User: The target is PBS lyase from Burkholderiales, possibly a single domain of it, and the binder is an 80-residue minibinder. Nobody has measured binding here; the structures and the effects alike are computed by a structure prediction model.
Target: MHRQLTSAAMKKPAKNLNRKRTQQQLVRIALRDWGSDRHWCAIVELQLRGSPHTLGLAQRLAGSASWRRRSLGLYIASQLRQRKHDGDFGSIEYAMDETQSLLLAGLHDAHDEVVRAAVSGLGHRPHPAALGELVRLSTHRDALLRWDVAVALGRYPEPAAIEALLRLAGDADDLVRNWATFGLGSMQDVDTPAIRELLWKNLQDRDPEVRGEALVGLAERGDPRATDYLAEHLNADCRVFELDAAEKLASPLLLDALRRTARDLKESEVGSYWLARLHAAIAACTVTA
Starting binder: MKELFDRFREEMDGDAEDFEQAQELFKQFAREYKRRYRENGGDPEPRPELDERFQEGWNIFDNVFRRLEFRFRFLRRRRR

Co-folded model of the target and the binder:
């Protein structure tokens, strides 16, 4: 039914040796082992060392003749931040203005991998000056770049970003449509007839993830077509998307279907998260009854 | 909320083995953030701690995605 994480995946990670490495050692690892897990883990450690030294590193890398060094600099800039105390979830952003300047320049880089780093960073650190170029990049021939743009535009409330997301939600690439639909449906607060009609169209998409995102987006807006859909699609085999949408709609009209689902399920065959979401949906629909 | 954030961190840091799982975890996390942010209706007061947690979750997801995306690009080519 719904995937559960294995117990092995929940084990404490091995001690992070990167914590003991110098900035220079981390840069060497990132460049030598390009694209590997070691490459990305070195980047993560550099991102967490927000300081004048690491900012200076990102600035020098972003100005390099080597596209790999420019990309590395922009990925560091994308998330440059300072650790909080052990056990605290979160971090303290560092050098927002300076890193945004690097990322804005990176949108115009000649190398697509550098542009991707800039787009990713301007999703993390949105800046109004990025919008025009993000919209232009939304028609790029490379689907992975269009994916980066779709993810980033979810953070931009401007009408031009919504317009680009509406187009990307009809993209030929499933991943692009998936994330554009998520952006419109779940990340954007704006509710217009154009958005609702796109979400309704994508409720019939060939990709089940796109359909799920569309369903939740319609439910967020209280669209009765989501209620009609759920009356026919809630059952013991449904996905979390349907349960989340039912919870959000909070409609008594769904109680019969939800109670039938609860009656028909085999608890040994569903994950604890899925079951919790079913109970939340029942509770939400009961309160409004 | 602490349980959701702790679970998200542990699952993502545990090197999610499935690209679809990583995406689903982040989207659930993002939707929970939006729900909590809106709970009072209207324009809520600034919530710096909640915003910091969401931003770190986004940071974690993007780094995991970049790792898994390299494999994802490889797999997409092979499915032909």
């Amino acid at each position: 039914m719904h995937r559960q994480l294995t117990s092995a995946a929940m084990k404490k990670p091995a001690k992070n040796l990167n914590r003991k490495r110098t900035q220079q050692q981390l840069v060497r690892i990132a460049l030598r082992d390009w694209g590997s897990d070691r490459h990305w883990c070195a980047i993560v450690e550099l991102q967490l060392r927000g300081s004048p030294h690491t900012l200076g590193l990102a600035q020098r890398l972003a100005g390099s003749a080597s596209w790999r060094r420019r990309s590395l600099g922009l990925y560091i800039a994308s998330q440059l931040r300072q650790r909080k105390h052990d056990g605290d979830f979160g971090s303290i952003e560092y050098a927002m203005d300076e890193t945004q300047s690097l990322l804005l320049a990176g949108l115009h880089d000649a190398h697509d991998e550098v542009v991707r780093a800039a787009v990713s960073g301007l999703g993390h650190r949105p800046h109004p000056a990025a919008l025009g170029e993000l919209v232009r990049l939304s028609t790029h021939r490379d689907a992975l770049l269009r994916w980066d743009v779709a993810v980033a535009l979810g953070r931009y409330p401007e009408p031009a970003a919504i317009e680009a997301l509406l187009r990307l939600a009809g993209d030929a690439d499933d991943l692009v449509r998936n994330w554009a639909t998520f952006g419109l449906g779940s990340m954007q607060d704006v509710d217009t007839p154009a958005i609702r009609e796109l979400l309704w169209k994508n409720l019939q998409d060939r990709d089940p993830e796109v359909r799920g995102e569309a369903l939740v987006g319609l439910a967020e807006r209280g669209d009765p077509r989501a209620t009609d859909y759920l009356a026919e699609h809630l059952n013991a085999d449904c996905r979390v998307f349907e349960l989340d949408a039912a919870e959000k709609l909070a409609s008594p009209l769904l109680l019969d279907a939800l109670r039938r689902t609860a009656r028909d399920l085999k608890e040994s065959e569903v994950g604890s998260y899925w079951l919790a979401r079913l109970h939340a949906a029942i509770a939400a629909c009961t309160v409004t009854a | 909320m602490k349980e959701l954030f702790d679970r998200f961190r542990e699952e993502m840091d545990g090197d999610a083995e499935d690209f679809e799982q990583a995406q689903e975890l982040f989207k659930q996390f993002a939707r929970e953030y939006k729900r909590r942010y809106r709970e009072n209706g209207g324009d809520p007061e600034p919530r710096p701690e909640l915003d910091e947690r969401f931003q770190e979750g986004w940071n974690i997801f993007d780094n995991v995605f970049r790792r898994l995306e390299f494999r994802f690009r490889f797999l997409r080519r092979r499915r032909r």
Is the Trp58Phe + Arg71Gln variant worth synthesizing if my goal is stronger predicted binding?

Expert: No, it is predicted to bind much worse, so the starting design stays the current lead. Both positions are on the binder's helix 3. In the lead, Trp58 packs against the target's His124 and Val151, and Arg71 forms a salt bridge with the target's Asp37. The variant gives no reliable pose, so its new contacts can't be read. Phe is smaller than Trp and Gln carries no charge, so either substitution may contribute; the pair doesn't separate them.

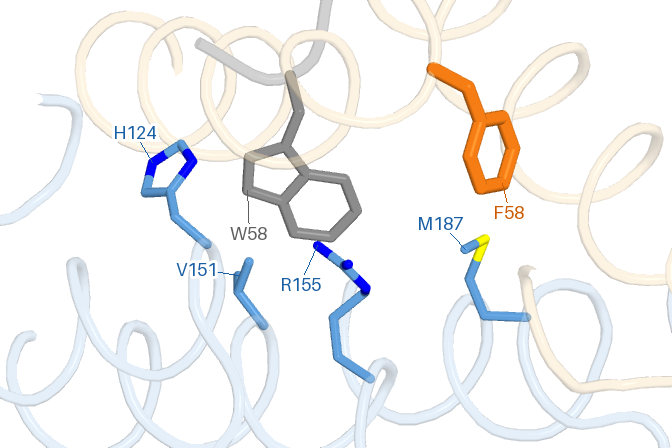
Trp58Phe, with the old side chain in gray, the new one in orange and target residues, including His124 and Val151, in blue. The close-ups each come from a single predicted structure, whose polar contacts are dashed; the text follows the consensus of the predictions, so the two can differ.

User: I'm worried Arg31Gln + Asn59Ala might wreck binding. Should I be?

Expert: Yes, binding is predicted to worsen by a large margin, and the current lead is unchanged. Arg31, on helix 2, makes a salt bridge with the target's Glu213, hydrogen-bonds to Ser186 and packs on Ser186 and Val216. Asn59, on helix 3, hydrogen-bonds to His124, packs on Gln79 and Arg81, and pairs with Gln79 through its backbone. The variant's pose is too uncertain to show what replaces these. A likely factor is lost polarity: Gln has no charge to offer Glu213, and Ala's side chain can't hydrogen-bond.

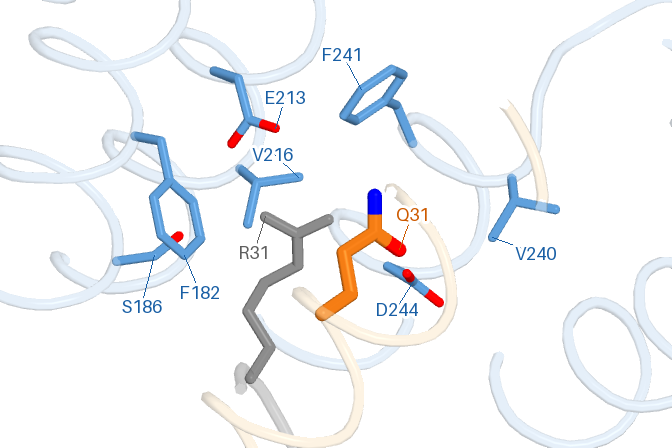
Arg31Gln, shown near the target's Ser186, Glu213 and Val216.

User: After Asp18His + Phe70Lys, does binding to the target go down?

Expert: Yes, it is predicted to go down, and steeply; the lead stays as it was. Asp18 sits in a loop and has only a marginal contact with the target's Arg3. Phe70, on helix 3, packs on the target's Gly35. Again no trustworthy pose emerges for the variant. Lys swaps an aromatic ring for a charged, flexible chain, which plausibly suits this packing position poorly, though Asp18His changed at the same time.

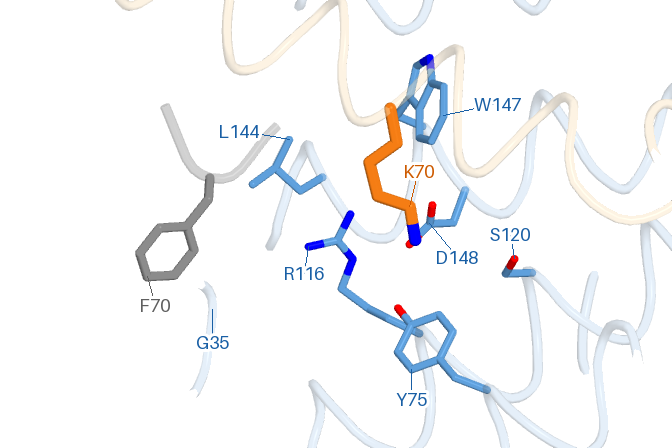
Phe70Lys, shown near the target's Gly35, Tyr75 and Trp147.

User: Is the Phe5Thr + Phe8Glu variant worth pursuing for binding?

Expert: No, it is predicted to bind worse, so the current lead holds. Both residues are on helix 1. Phe5 packs on the target's Phe89, while Phe8 has no steady target contact. Thr5 loses the Phe89 contact, and Glu8 gains nothing. Thr is smaller and more polar than Phe, a reasonable explanation for that loss. Other contacts shift too: Trp58 leaves Val151, Phe61 leaves Trp179 and Asp62 loses its hydrogen bond to Ser120, while Arg31 picks up packing on Phe182 and Phe65 on Trp179.

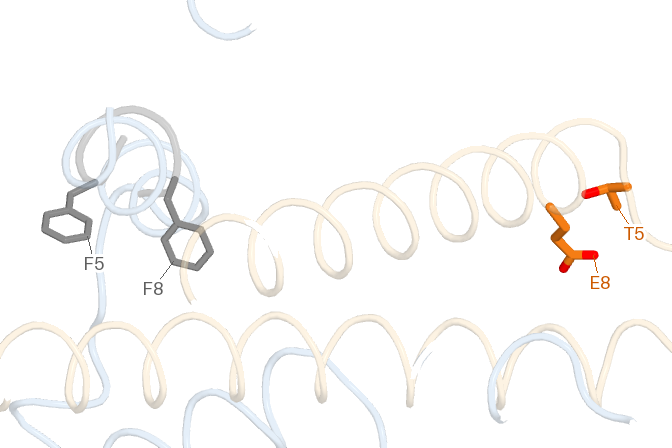
Phe5Thr and Phe8Glu on helix 1, with no target residue close enough to be drawn.

User: Would Asp15Glu + Phe72Asp leave the binder binding the target any differently from the current lead?

Expert: Yes, more strongly, according to the prediction. This variant becomes the current lead, so Glu15 and Asp72 are carried forward. Asp15, on helix 1, has no steady target contact before the change; Glu15 forms a salt bridge with the target's Arg3. Glu keeps the negative charge on a longer side chain, which may help it reach. Position 72, on helix 3, touches nothing steadily before or after. Elsewhere, Asn63 gains packing and hydrogen bonds to Trp40, while Phe70 loses Gly35. The gain belongs to the pair, not to either substitution alone.

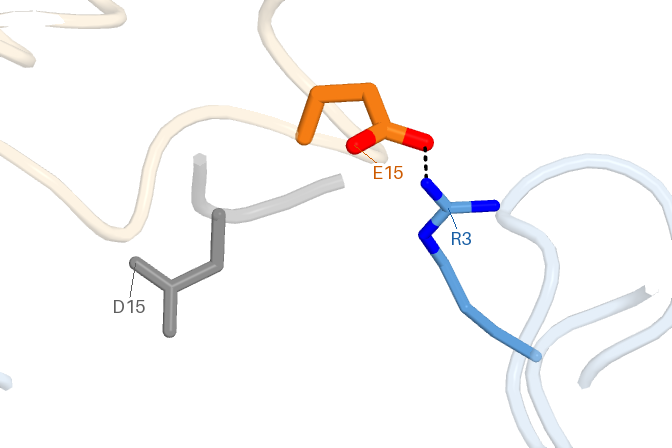
Asp15Glu, shown with the target's Arg3.

User: Does Gln23Tyr + Arg67Asp weaken binding?

Expert: Yes, it does in the prediction, and severely, so the lead with Glu15 and Asp72 remains. On helix 2, Gln23 hydrogen-bonds to and packs on the target's Trp179; Tyr23 keeps both contacts and adds a hydrogen bond to Asn178. On helix 3, Arg67 packs on Asp37 and Trp40 and forms a salt bridge with Asp37. Asp67 keeps only the Trp40 packing. The binder's pose also shifts, Asn63 loses its contacts with Trp40, and Glu24 ends up near the like-charged Glu213. Reversing the charge opposite Asp37 is a plausible cause, but the pairing leaves it unproven.

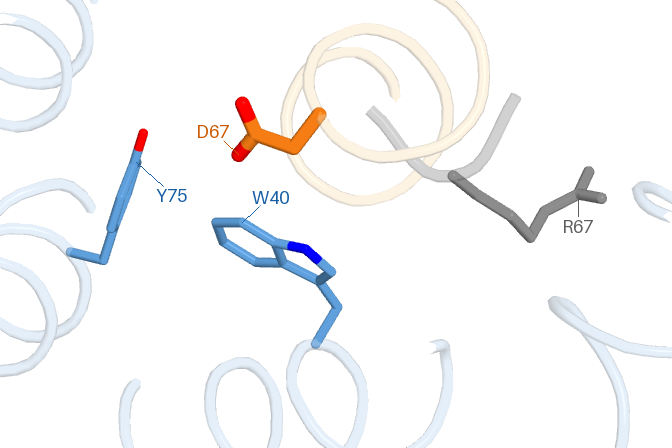
Arg67Asp, shown with the target's Trp40 and Tyr75.

User: Is the Lys34Arg + Arg53Leu variant worth synthesizing for a gain in predicted binding?

Expert: Probably not; predicted binding looks about the same, and the current lead stays. Lys34, on helix 2, makes a salt bridge with the target's Asp189 and hydrogen-bonds to the backbone of Ser186 and Met187. Arg34 keeps the salt bridge and packs on Met187, but loses those hydrogen bonds. On helix 3, Arg53 packs on Phe89, and so does Leu53. The preserved positive charge at 34 and preserved packing at 53 fit the flat result.

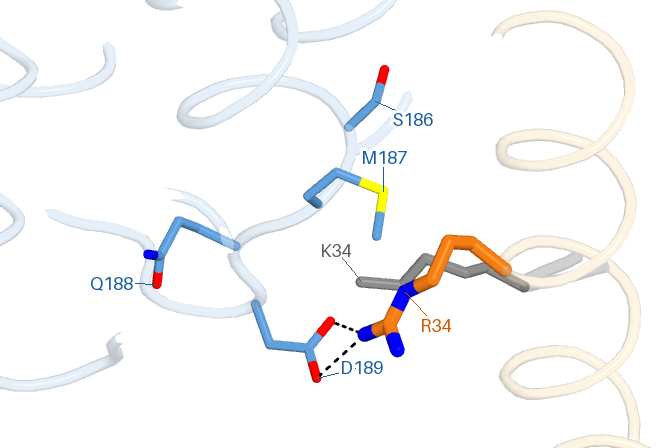
Lys34Arg, shown with the target's Ser186, Met187 and Asp189.

User: Could Lys27Tyr + Asn59Val wreck binding?

Expert: Yes, binding is predicted to become far worse; the lead doesn't change. Lys27, on helix 2, forms a salt bridge with the target's Glu213, hydrogen-bonds to Asn178 and packs on Trp179 and Phe182. Asn59 has the Gln79, Arg81 and His124 contacts described earlier. No dependable pose is available for the variant. Val's side chain can't replace the hydrogen bond to His124, and Tyr lacks Lys's positive charge; either could matter.

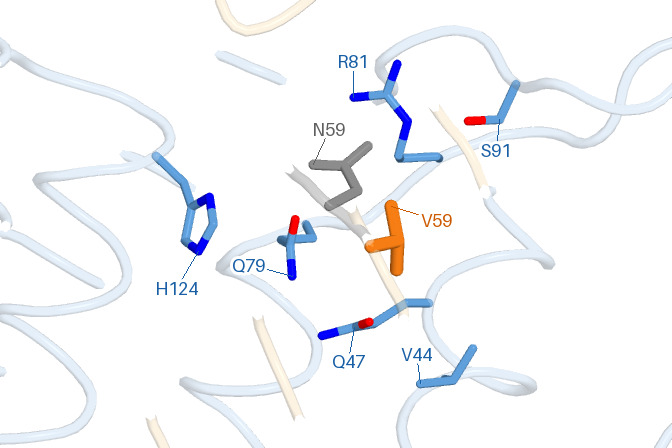
Asn59Val, shown near the target's Gln79, Arg81 and His124.

User: After Asp13Thr + Arg53Leu, is binding to the target going down?

Expert: No, it stays about level in the prediction, and the current lead is kept. Residue 13, on helix 1, has no steady target contact as either Asp or Thr. Leu53 again packs on the target's Phe89 as Arg53 does. Phe70 loses its packing on His39, with no clear predicted cost. Phe89 seems to accept either the long Arg chain or a greasy Leu.

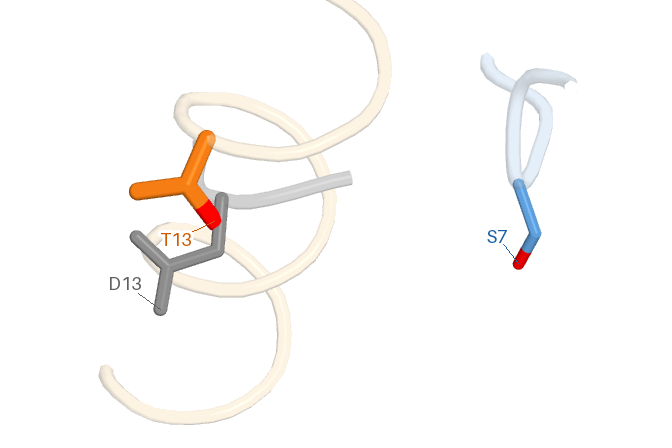
Asp13Thr, shown near the target's Ser7.

User: Is the Lys2Asp + Phe70Met variant worth pursuing for binding?

Expert: Not for binding; it is predicted to be about the same, so the lead stands. Residue 2, on helix 1, lacks a steady target contact in both versions. In this lead, Phe70 packs on the target's Trp34, His39, Trp40 and Tyr75. Met70 keeps Trp34 and Trp40 but gives up the other two. Elsewhere, Arg9 and Ile60 gain packing on Phe89. Met is also hydrophobic, which may be why the exchange is tolerated.

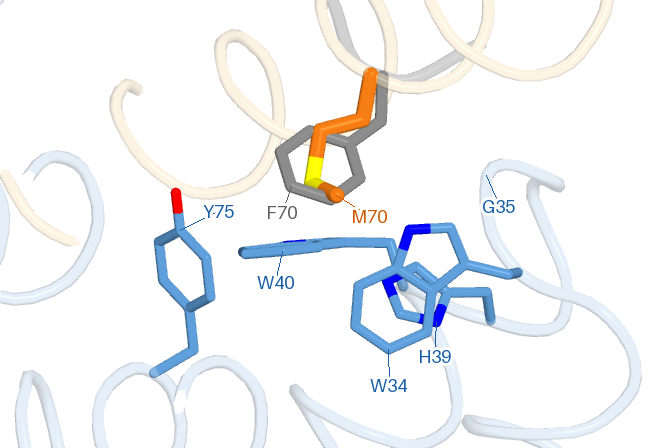
Phe70Met, shown with the target's Trp34, His39, Trp40 and Tyr75.

User: Would Asn59Phe + Phe74Glu make the binder bind any differently from the current lead?

Expert: Yes, more weakly, by prediction; the lead is unchanged. Phe59 packs on the target's Val44, Gln47, Leu48, Gln79 and Arg81, but the hydrogen bond to His124 and the backbone one to Gln79 are gone. Phe74, also on helix 3, packs on Trp34 and Trp67, whereas Glu74 has no steady contact. Asn63 also loses its hydrogen bonds to Trp40. Swapping an aromatic ring for a charged Glu beside two tryptophans may be part of the reason, though the pair can't confirm it.

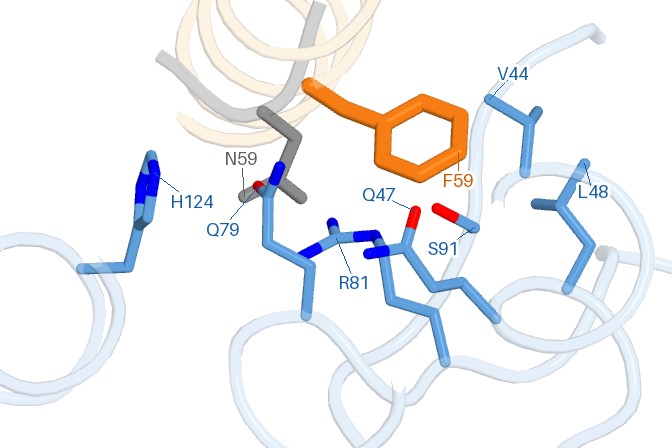
Asn59Phe, shown with the target's Val44, Gln79, Arg81 and His124.

User: Does Asp13Asn + Arg66Gln weaken binding?

Expert: Yes, it is predicted to, and the current lead remains. Residue 13 again makes no steady target contact before or after. Arg66, on helix 3, packs on the target's Trp40 and Tyr75, hydrogen-bonds to Ser120 and forms a salt bridge with Asp148, despite lying near the like-charged Arg116. Gln66 keeps only the packing. Asn63 loses its Trp40 contacts as well. The missing charge for Asp148 is a likely explanation.

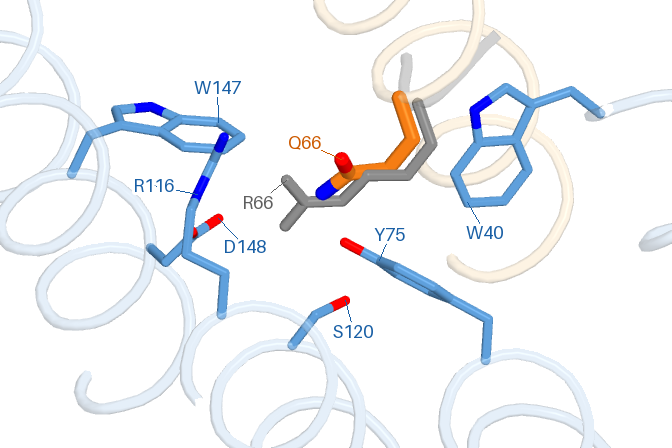
Arg66Gln, shown with the target's Trp40, Tyr75, Ser120 and Asp148.

User: Is the Glu20Ser + Lys34Ser variant worth synthesizing if I want stronger predicted binding?

Expert: No, it is predicted to bind worse, so the lead stays. Glu20, on helix 2, lies near the target's like-charged Glu209; Ser20 removes that repulsion but makes no steady contact. Ser34 loses everything Lys34 had: the salt bridge with Asp189 and the hydrogen bonds to the backbone of Ser186 and Met187. Arg38 also loses its salt bridge with Asp189, although Arg35 gains one with Glu247. Since Arg34 held level earlier, a positive charge at 34 looks useful, with the caveat that Glu20Ser came along here.

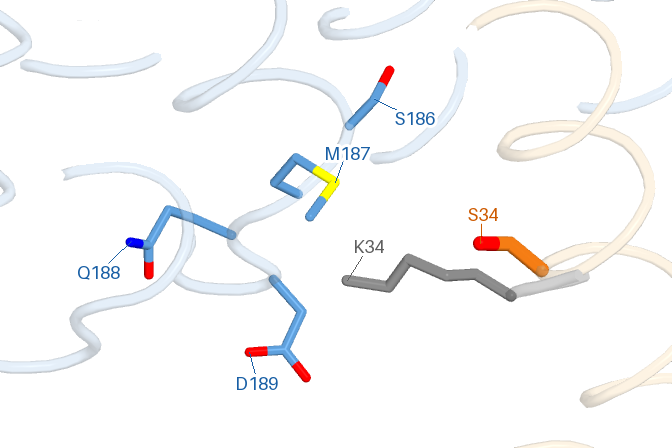
Lys34Ser, shown with the target's Ser186, Met187 and Asp189.

User: I'm worried Glu24Arg + Lys27Gln might harm binding. Should I be?

Expert: No, it is predicted to enhance it, and this variant becomes the current lead. Glu24, on helix 2, has no steady target contact; Arg24 forms a salt bridge with the target's Glu209. Gln27 gives up Lys27's salt bridge with Glu213 but keeps the hydrogen bond to Asn178 and the packing on Trp179, Phe182 and Glu213. Ala30 gains packing on Phe182, while Asn63 loses its backbone hydrogen bond to Trp40. Placing a positive charge by Glu209 may outweigh the one lost at 27, but the two effects aren't separated.

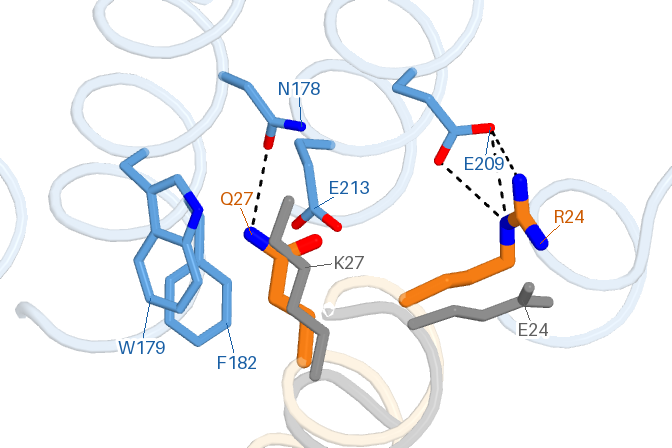
Glu24Arg and Lys27Gln, shown with the target's Asn178, Trp179, Glu209 and Glu213.

User: Which design comes out best overall?

Expert: This last lead does, with a large predicted improvement over the start. It carries Asp15Glu, Glu24Arg, Lys27Gln and Phe72Asp. The Glu15 salt bridge with Arg3 isn't among its final contacts, so that contact is weak ground for explaining the gain.
Final binder: MKELFDRFREEMDGEAEDFEQAQRLFQQFAREYKRRYRENGGDPEPRPELDERFQEGWNIFDNVFRRLEFRDRFLRRRRR

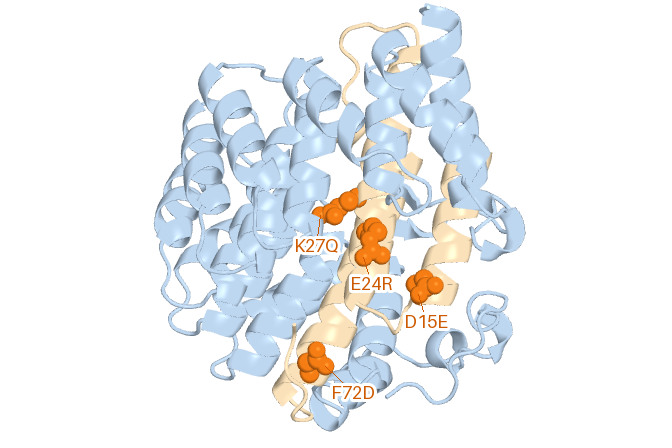
The whole final complex, with the target in pale blue, the binder in pale orange and the side chains that differ from the start as orange spheres.

User: So what does this target want from a binder?

Expert: The predictions favor two helices with distinct jobs. Helix 2 should bring positive charge to the target's acidic residues: Arg24 to Glu209, Arg31 to Glu213, and Lys or Arg at 34 to Asp189. Position 27 can be neutral if it still hydrogen-bonds and packs, as Gln does; Tyr there appeared only in a much weaker pair.

Helix 3 should mix aromatic and charged side chains. Trp58 packs on Val151 and Arg155, and Phe74 on Trp34 and Trp67. Position 70 wants a hydrophobic side chain against Trp34 and Trp40: Met holds level, while Lys appears in a much weaker variant. Arg66 and Arg67 pair with Asp148 and Asp37. Asn59 looks best kept, since Ala, Val and Phe all accompany predicted losses, though never alone. On helix 1, Phe5 provides packing on Phe89.

The predictions disfavor placing negative charge opposite Asp37, removing the positive charge at 34, or trading aromatic contacts for charged or small polar groups. Positions 13 and 53 seem more forgiving: Thr13 and Leu53 leave predicted binding about level. Most of these lessons come from paired substitutions, so testing each change alone would be the way to firm them up.